Designing a minibinder against a Hyphomicrobiales ferredoxin subunit

Target sequence: MRTMTVNWIGLCRLDDLPGDGMYAYEVGSKKLAVYLLDGKVYATDNVCTHAFALLTDGWLEDGLVECPLHGAQFDVTTGAVVRGPADCAVPVFETRIRDGLIEVRIDD

Starting binder sequence: MKEELVKFEDDGEDYIARITLIELPGGMASLQLRLFRPDEDGEPDEDNLVVSATMKTPEGKLENAVNAIFYALLNVISEESADELRDEMYRFIQ

Folding the sequences together gives this model.
């Protein structure tokens, strides 16, 4: 059996985050953007699908993350493009909070 | 910007942690830890980043940011080594 069949990776405790916002993680080759919004956690790829830029270097408003390079906007809950120039969604990852720990599901 | 390198061994493997603190406007700060394998010269291997966590937080909450980064380290190194890095980060942010 592969040891990588465990799909949930612990990131941090919810209580250790300073509030709503964006947080950047990189685990292995995965660059993750993690969003805390009104007590709910979401996660996407942190690389803008239009060009190489990190979404966590941009800004987040009303559940929309704006890429800092050319202003593409994505819905953080679905990854959908809301405003170009990006024309494809950013990958999203399943998240959960278990015993106060934020976990993200990374599929290989 | 304030930065520190911490070299250590975990389970027979060598690592280098780069801890970076950036002061931001509005009493905010960015605390980052990047964990690398060393290159042939004993420096951080930019092509071999094992884990990275970055926390933007109010300056008064930097200890919380250290604890959040600690949990990310547990994905890749032992709890003993992660605890030592947590202590280093606590000293670093003082």
């Amino acid at each position: 059996m592969r040891t990588m069949t465990v799909n949930w990776i612990g990131l941090c405790r919810l209580d250790d985050l300073p509030g709503d916002g964006m947080y950047a993680y990189e685990v292995g080759s995965k660059k993750l953007a993690v969003y805390l919004l009104d007590g709910k956690v979401y996660a996407t790829d942190n690389v803008c699908t239009h060009a190489f830029a990190l979404l966590t270097d941009g800004w987040l408003e009303d559940g929309l993350v704006e890429c800092p390079l050319h202003g593409a906007q994505f819905d953080v809950t679905t990854g959908a493009v809301v405003r170009g120039p990006a024309d494809c969604a950013v990958p999203v990852f399943e998240t959960r909070i278990r015993d106060g720990l934020i976990e993200v599901r990374i599929d290989d | 910007m304030k930065e520190e390198l911490v070299k250590f061994e975990d389970d027979g493997e060598d690592y280098i942690a780069r801890i970076t603190l950036i002061e931001l406007p509005g009493g905010m700060a960015s605390l980052q830890l990047r964990l690398f394998r060393p290159d042939e010269d004993g420096e951080p291997d930019e092509d071999n980043l094992v884990v990275s966590a970055t926390m933007k937080t109010p300056e008064g909450k930097l200890e919380n940011a250290v604890n959040a980064i600690f949990y990310a380290l547990l994905n890749v190194i032992s709890e003993e080594s992660a605890d030592e890095l947590r202590d280093e980060m606590y000293r670093f942010i003082q």

The target is the ferredoxin subunit of nitrite reductase and ring-hydroxylating dioxygenase from Hyphomicrobiales, or possibly one domain of it. The site takes in the target strands Ile9 to Arg13 and Tyr23 to Val27, the helical residues Asp15, Asp16, Thr56 and Asp57, and the loop residues Leu17, Pro18, Gly28 and Gly58.

All structures and binding effects here are computed, not measured. Each trial makes replacements in the best binder so far, called the reference. Initially this is the 94-residue starting design, which has no reliable placement on the target.

1. What does Ser52Thr do in the binder's fourth strand, where Ser52 has no assignable contacts? The variant is a poorer predicted binder. Threonine adds a methyl group and generally suits strands, but neither design docks convincingly, so contacts cannot explain the result.

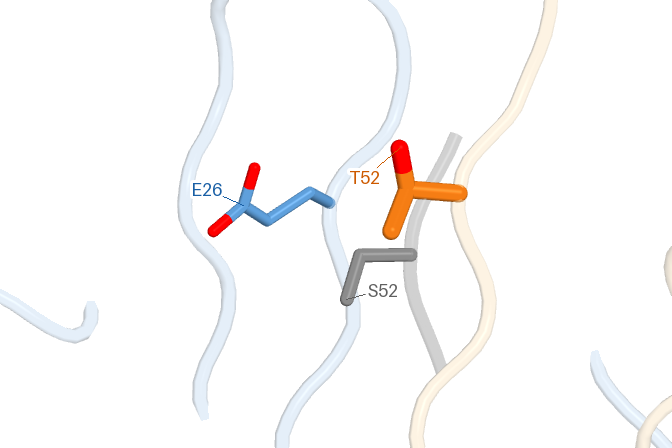
Ser52Thr is shown with target Glu26, with the old side chain gray, the new one orange and the target blue. Only one of the repeated predictions is pictured each time, with dashes for its possible hydrogen bonds; only those that persist from model to model count as bonds in the text.

2. How does Tyr71Asp + Asp87Glu fare, changing residues of the first and second helices that have no assignable partners? It is predicted to bind far better and becomes the reference. Asp71 lies against target Cys12 and Arg13 and hydrogen bonds to the Arg13 backbone, despite the like charge of target Asp16 nearby. Glu87 makes no consistent contact. A short hydrogen bond acceptor may fit at 71 where a bulky ring cannot, although neither replacement is tested alone.

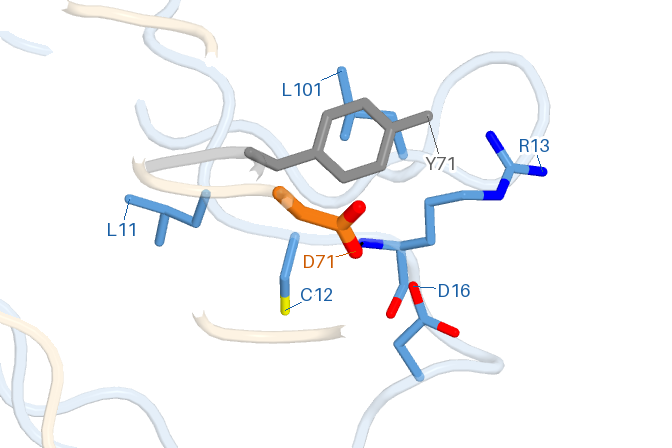
Tyr71Asp is shown with target Leu11, Cys12, Arg13 and Asp16.

3. What follows from Val51Ala + Met55Asn in the fourth strand? Val51 grazes target Glu26 and Val27, while Met55 rests on target Tyr23 and Tyr25. The pair is predicted to be very damaging, and the binder loses its defined placement. Both replacements remove nonpolar surface, which this strand probably needs to cover the target's valine and aromatic rings.

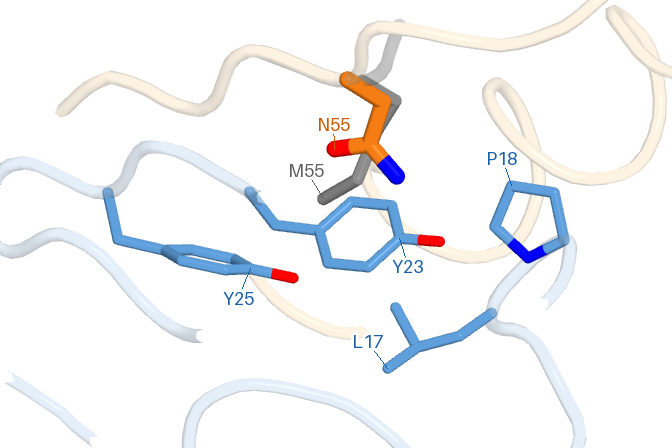
Met55Asn appears with target Leu17, Pro18, Tyr23 and Tyr25.

4. What is the effect of Ser52His? Ser52 sits against target Glu26, and their backbones share a hydrogen bond. The variant greatly underperforms in silico, leaving no dependable contacts. Histidine has the same backbone groups, so the likely trouble is its ring crowding the paired strands.

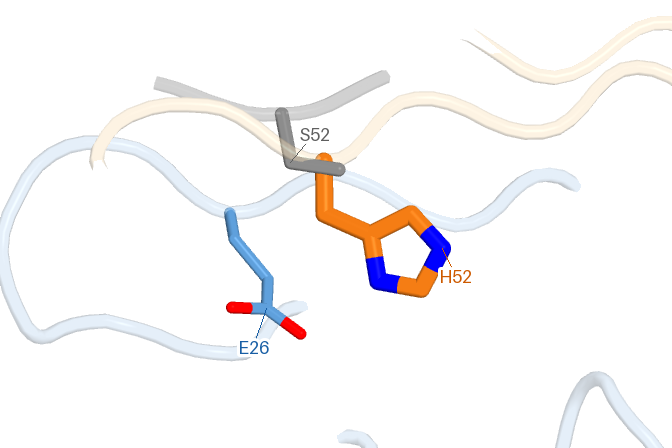
Ser52His is drawn with target Glu26.

5. How does the binder respond to Val51Leu + Ala53Lys? Val51 lightly brushes target Glu26 and Val27, and Ala53 lies on target Tyr25. Predicted binding is much worse, and the docking becomes uncertain. A long, charged lysine may not fit where a methyl group meets the tyrosine, though leucine could also contribute.

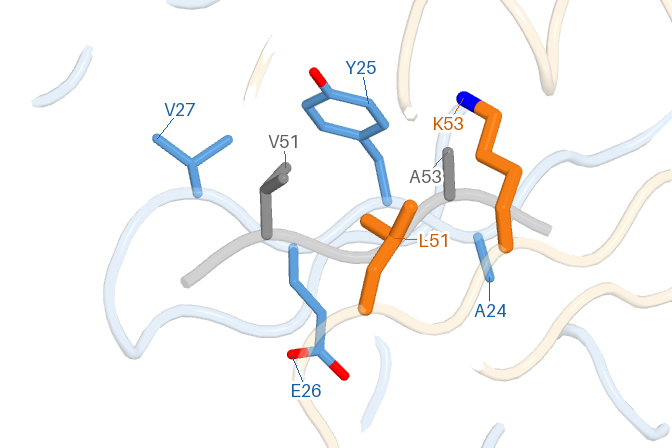
Val51Leu + Ala53Lys is shown with target Ala24, Tyr25, Glu26 and Val27.

6. What happens with Met55Val + Asp71Tyr? Met55 covers target Tyr23 and Tyr25, while Asp71 touches target Cys12 and Arg13 and bonds to the latter's backbone. This is a far poorer predicted binder, with no settled position. Restoring the starting tyrosine plausibly undoes the fit at 71, but the shorter valine may also fail to reach the target's rings.

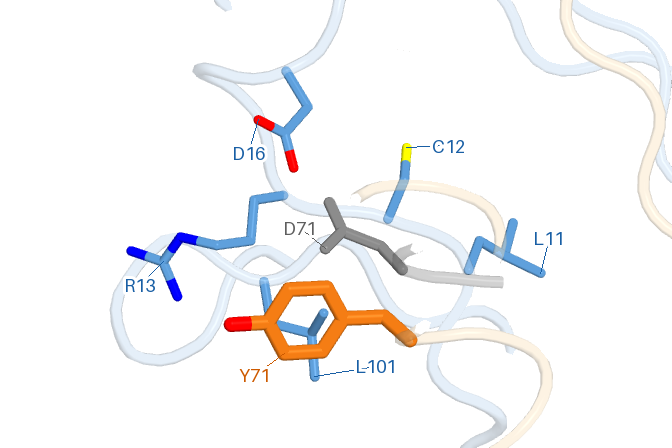
Asp71Tyr appears with target Leu11, Cys12, Arg13 and Asp16.

7. What comes of Asn67Gly + Asp71Ser in the first helix? Asn67 leans on target Asp16, and Asp71 meets target Cys12 and Arg13 close to that same acidic residue. The variant is predicted to bind much worse and cannot be placed reliably. Serine removes a possible charge repulsion but may be too short to reach the target backbone, while glycine tends to destabilize helices.

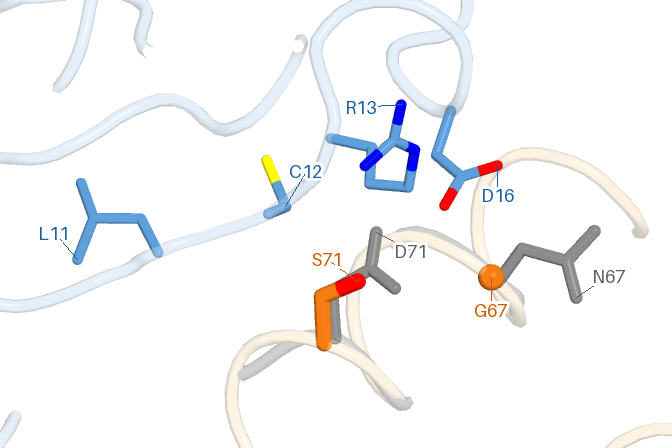
Asn67Gly + Asp71Ser is drawn with target Leu11, Cys12, Arg13 and Asp16.

8. What does Phe36Tyr do in the third strand, where Phe36 has no lasting contact with the target? It outperforms the reference in silico and is carried forward. Tyr36 has no consistent target partner either, and binder Ser52 stops packing against target Glu26 while staying hydrogen bonded to it. The contacts do not explain the gain.

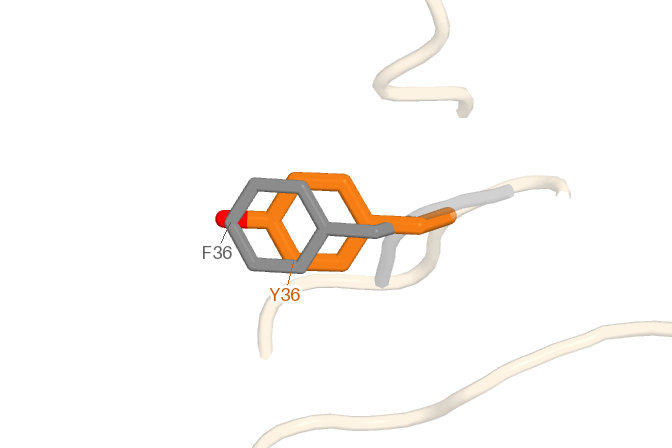
Phe36Tyr is shown with no target residue near enough to draw.

9. How does Val50Met + Ala68Glu compare with the reference? Val50 pairs its backbone with target Gly28, and Ala68 nestles against target Cys12 and Asp16. The combination is predicted to be highly damaging, and no clear binding mode remains. Glutamate probably brings too much bulk and negative charge next to target Asp16, and losing a strand-favoring valine may add to the cost.

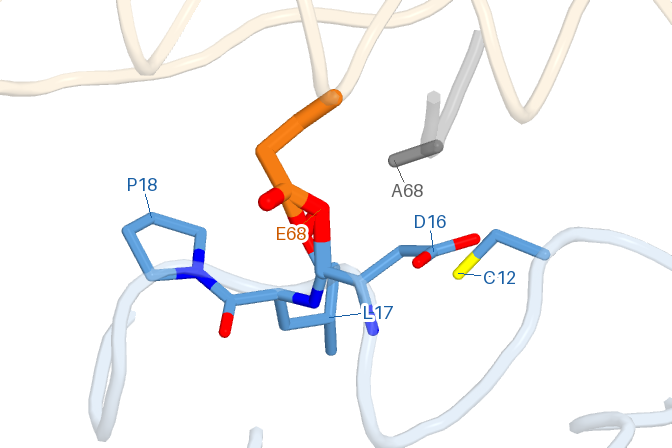
Ala68Glu appears with target Cys12, Asp16, Leu17 and Pro18.

10. What is the result of Lys61Glu + Asn64Asp? Lys61, in a loop, and Asn64, in the first helix, both touch target Pro18. The variant underperforms by a wide margin in silico, and its placement is doubtful. Both replacements make the binder more negative near target Asp15 and Asp16, so repulsion is a reasonable explanation, as is lost packing on the proline.

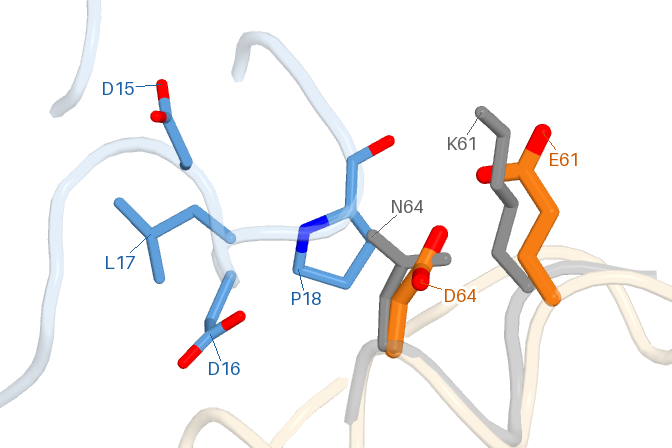
Lys61Glu + Asn64Asp is overlaid on the earlier design's pose, with target Asp15, Asp16, Leu17 and Pro18.

11. What does Ser52His do now that the binder carries Tyr36? Here Ser52 hydrogen bonds to the backbone of target Glu26 through both its own backbone and its side chain. Again the variant is predicted to bind far worse, with no trustworthy docking. As in trial 4, the ring seems too large for this position.

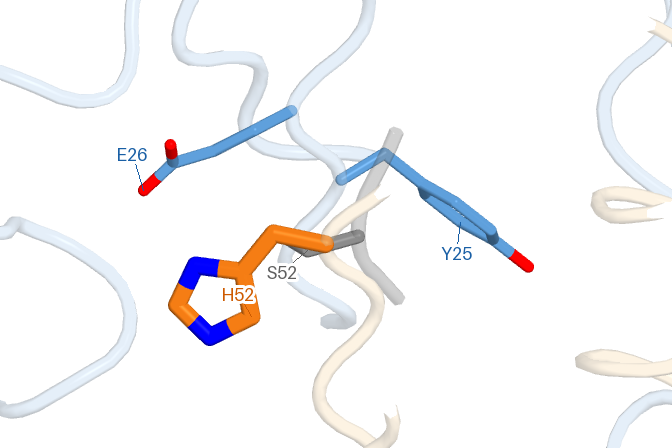
Ser52His is shown with target Tyr25 and Glu26.

12. How does Asn67Met + Ala68Gln fare? Both original residues contact target Asp16, and Ala68 also meets target Cys12. The result is a much poorer predicted binder whose contacts cannot be assigned. Glutamine is neutral, which hints that size may matter at 68 even without charge, although the effect of Met67 cannot be separated.

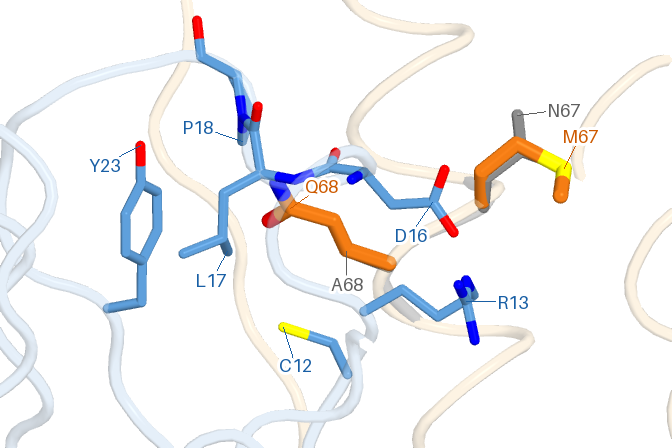
Asn67Met + Ala68Gln is laid onto the earlier design's pose, with target residues including Cys12, Arg13 and Asp16.

13. What happens with Lys61Ser, given that Lys61 rests against target Pro18? This single replacement is predicted to be very damaging, and the binder no longer has a well-defined seat. Serine lacks both the long hydrocarbon stem that can cover proline and the positive charge that suits an acidic neighborhood. Either loss could matter, here and in trial 10.

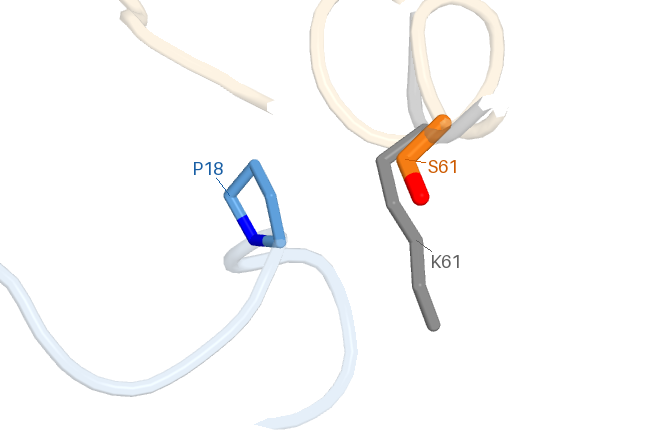
Lys61Ser is superimposed on the earlier design's pose, with target Pro18.

14. What follows from Arg18Glu + Val51Ile? Binder Arg18, in the second strand, has no regular target partner, and Val51 only skims target Glu26 and Val27. The pair is predicted to be advantageous, and both replacements enter the reference. Ile51 now packs against target Val27, binder Arg34 gains a salt bridge to target Glu26, and Glu18 makes no stable contact. Isoleucine may fill a small gap while keeping valine's strand-friendly branching, but the charge reversal at 18 could also help indirectly.

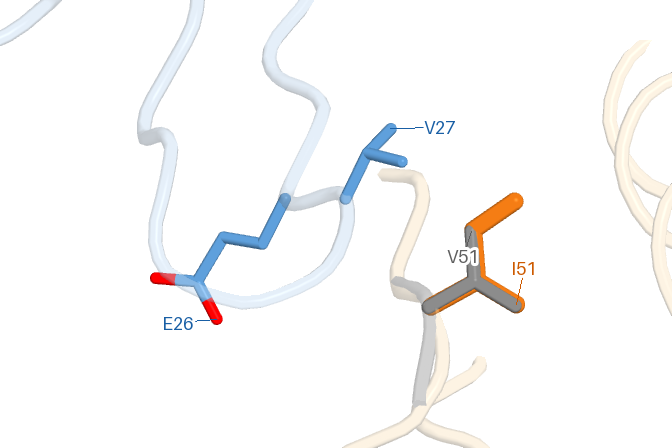
Val51Ile is drawn with target Glu26 and Val27.

15. What is the effect of Ile51Phe + Asn64Ser? Ile51 contacts target Val27, and Asn64 contacts target Pro18. The variant is predicted to bind worse. Phe51 still meets target Val27, while Ser64 trades the proline contact for a hydrogen bond to the backbone of target Asp16. Target Glu26 loses its salt bridge with binder Arg34 and its contact with binder Leu49, and binder Asn75 no longer packs against target Gly10. These scattered losses suggest a shifted fit, which either replacement could cause.

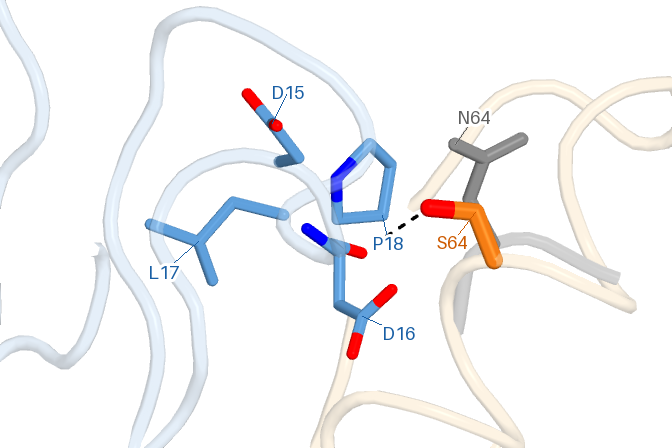
Asn64Ser appears with target Asp15, Asp16, Leu17 and Pro18.

16. How does the binder respond to Ile51Asp + Ser52Asn? Ile51 lies against target Val27, and Ser52 pairs with the backbone of target Glu26. The variant underperforms severely in silico, without a credible bound arrangement. Aspartate would put a negative charge beside a nonpolar valine and an acidic glutamate, and asparagine may be too large at 52.

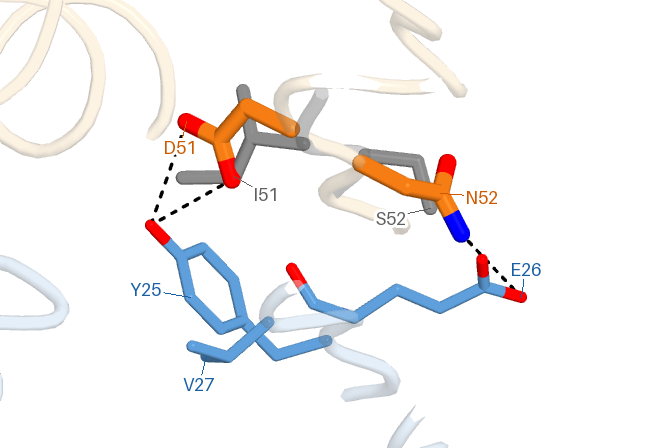
Ile51Asp + Ser52Asn is shown with target Tyr25, Glu26 and Val27.

17. What comes of Ser52Leu + Thr57Met? Ser52 shares a backbone hydrogen bond with target Glu26, and Thr57 touches target Pro18. Predicted binding is far worse, and the binder's position is unresolved. Crowding at 52 would fit every larger residue tried there, though methionine may also disturb the packing around the proline.

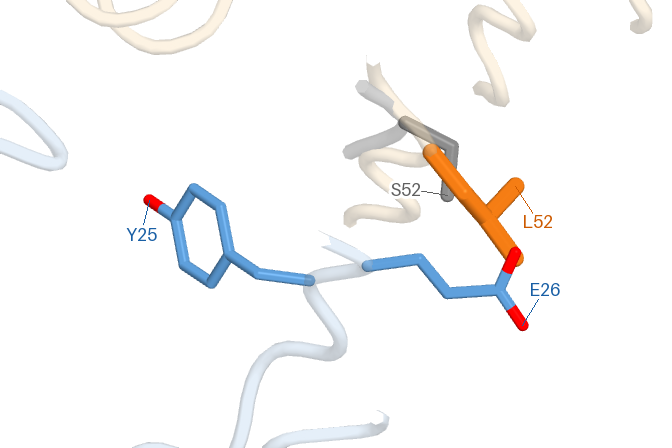
Ser52Leu is overlaid on the earlier design's pose, with target Tyr25 and Glu26.

18. What does Ala68Met do, where Ala68 sits against target Cys12 and Asp16? It gives a far poorer predicted binder with no reliable interface. Methionine is uncharged and comfortable in helices, so bulk is the likeliest problem, in keeping with the glutamate and glutamine variants.

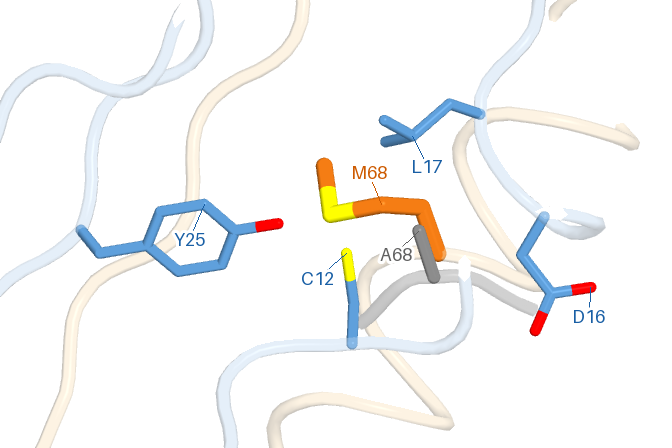
Ala68Met is drawn with target Cys12, Asp16, Leu17 and Tyr25.

The best design overall comes from trial 14 and carries Arg18Glu + Phe36Tyr + Val51Ile + Tyr71Asp + Asp87Glu. It is predicted to bind far better than the start, and its interface is modelled with confidence.

Final binder sequence: MKEELVKFEDDGEDYIAEITLIELPGGMASLQLRLYRPDEDGEPDEDNLVISATMKTPEGKLENAVNAIFDALLNVISEESADELREEMYRFIQ

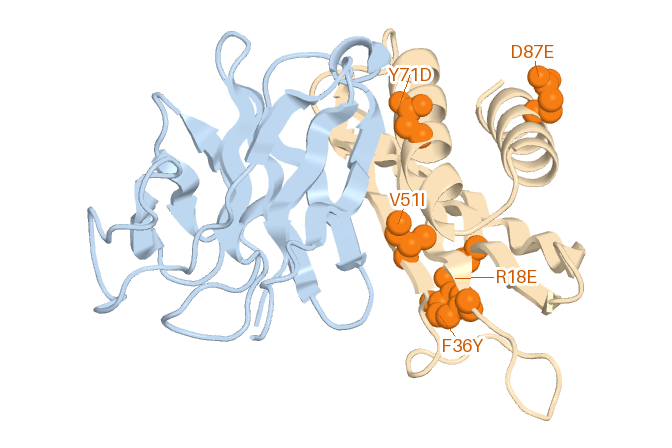
The whole final complex shows the target in pale blue, the binder in pale orange and the side chains that differ from the start as orange spheres.

What does this target want from a binder? The predictions favor a strand that pairs with the target's own, joining the backbones of binder Val50, Ser52 and Thr54 to target Gly28, Glu26 and Ala24. Along it they favor a small serine at 52 and fitted nonpolar side chains: Ile51 on target Val27, Ala53 on target Tyr25, and Met55 across target Tyr23 and Tyr25. Binder Arg34 supplies a positive partner for target Glu26, while binder Thr57, Asn64 and the long, positive Lys61 gather around target Pro18.

In the binder's first helix, the predictions favor a small alanine at 68 and a short hydrogen bond acceptor, aspartate, at 71 for the backbone of target Arg13. Binder Asn67 rests on target Asp16, and binder Ala72 and Asn75 bond to the backbones of target Leu11 and Gly10. The clearest things to avoid, each seen with single replacements, are enlarging 52 or 68 and cutting Lys61 back to serine. Paired replacements also argue, less directly, against polar or charged residues at 51, 53 and 55, acids at 61, 64 and 68, and a bulky ring at 71.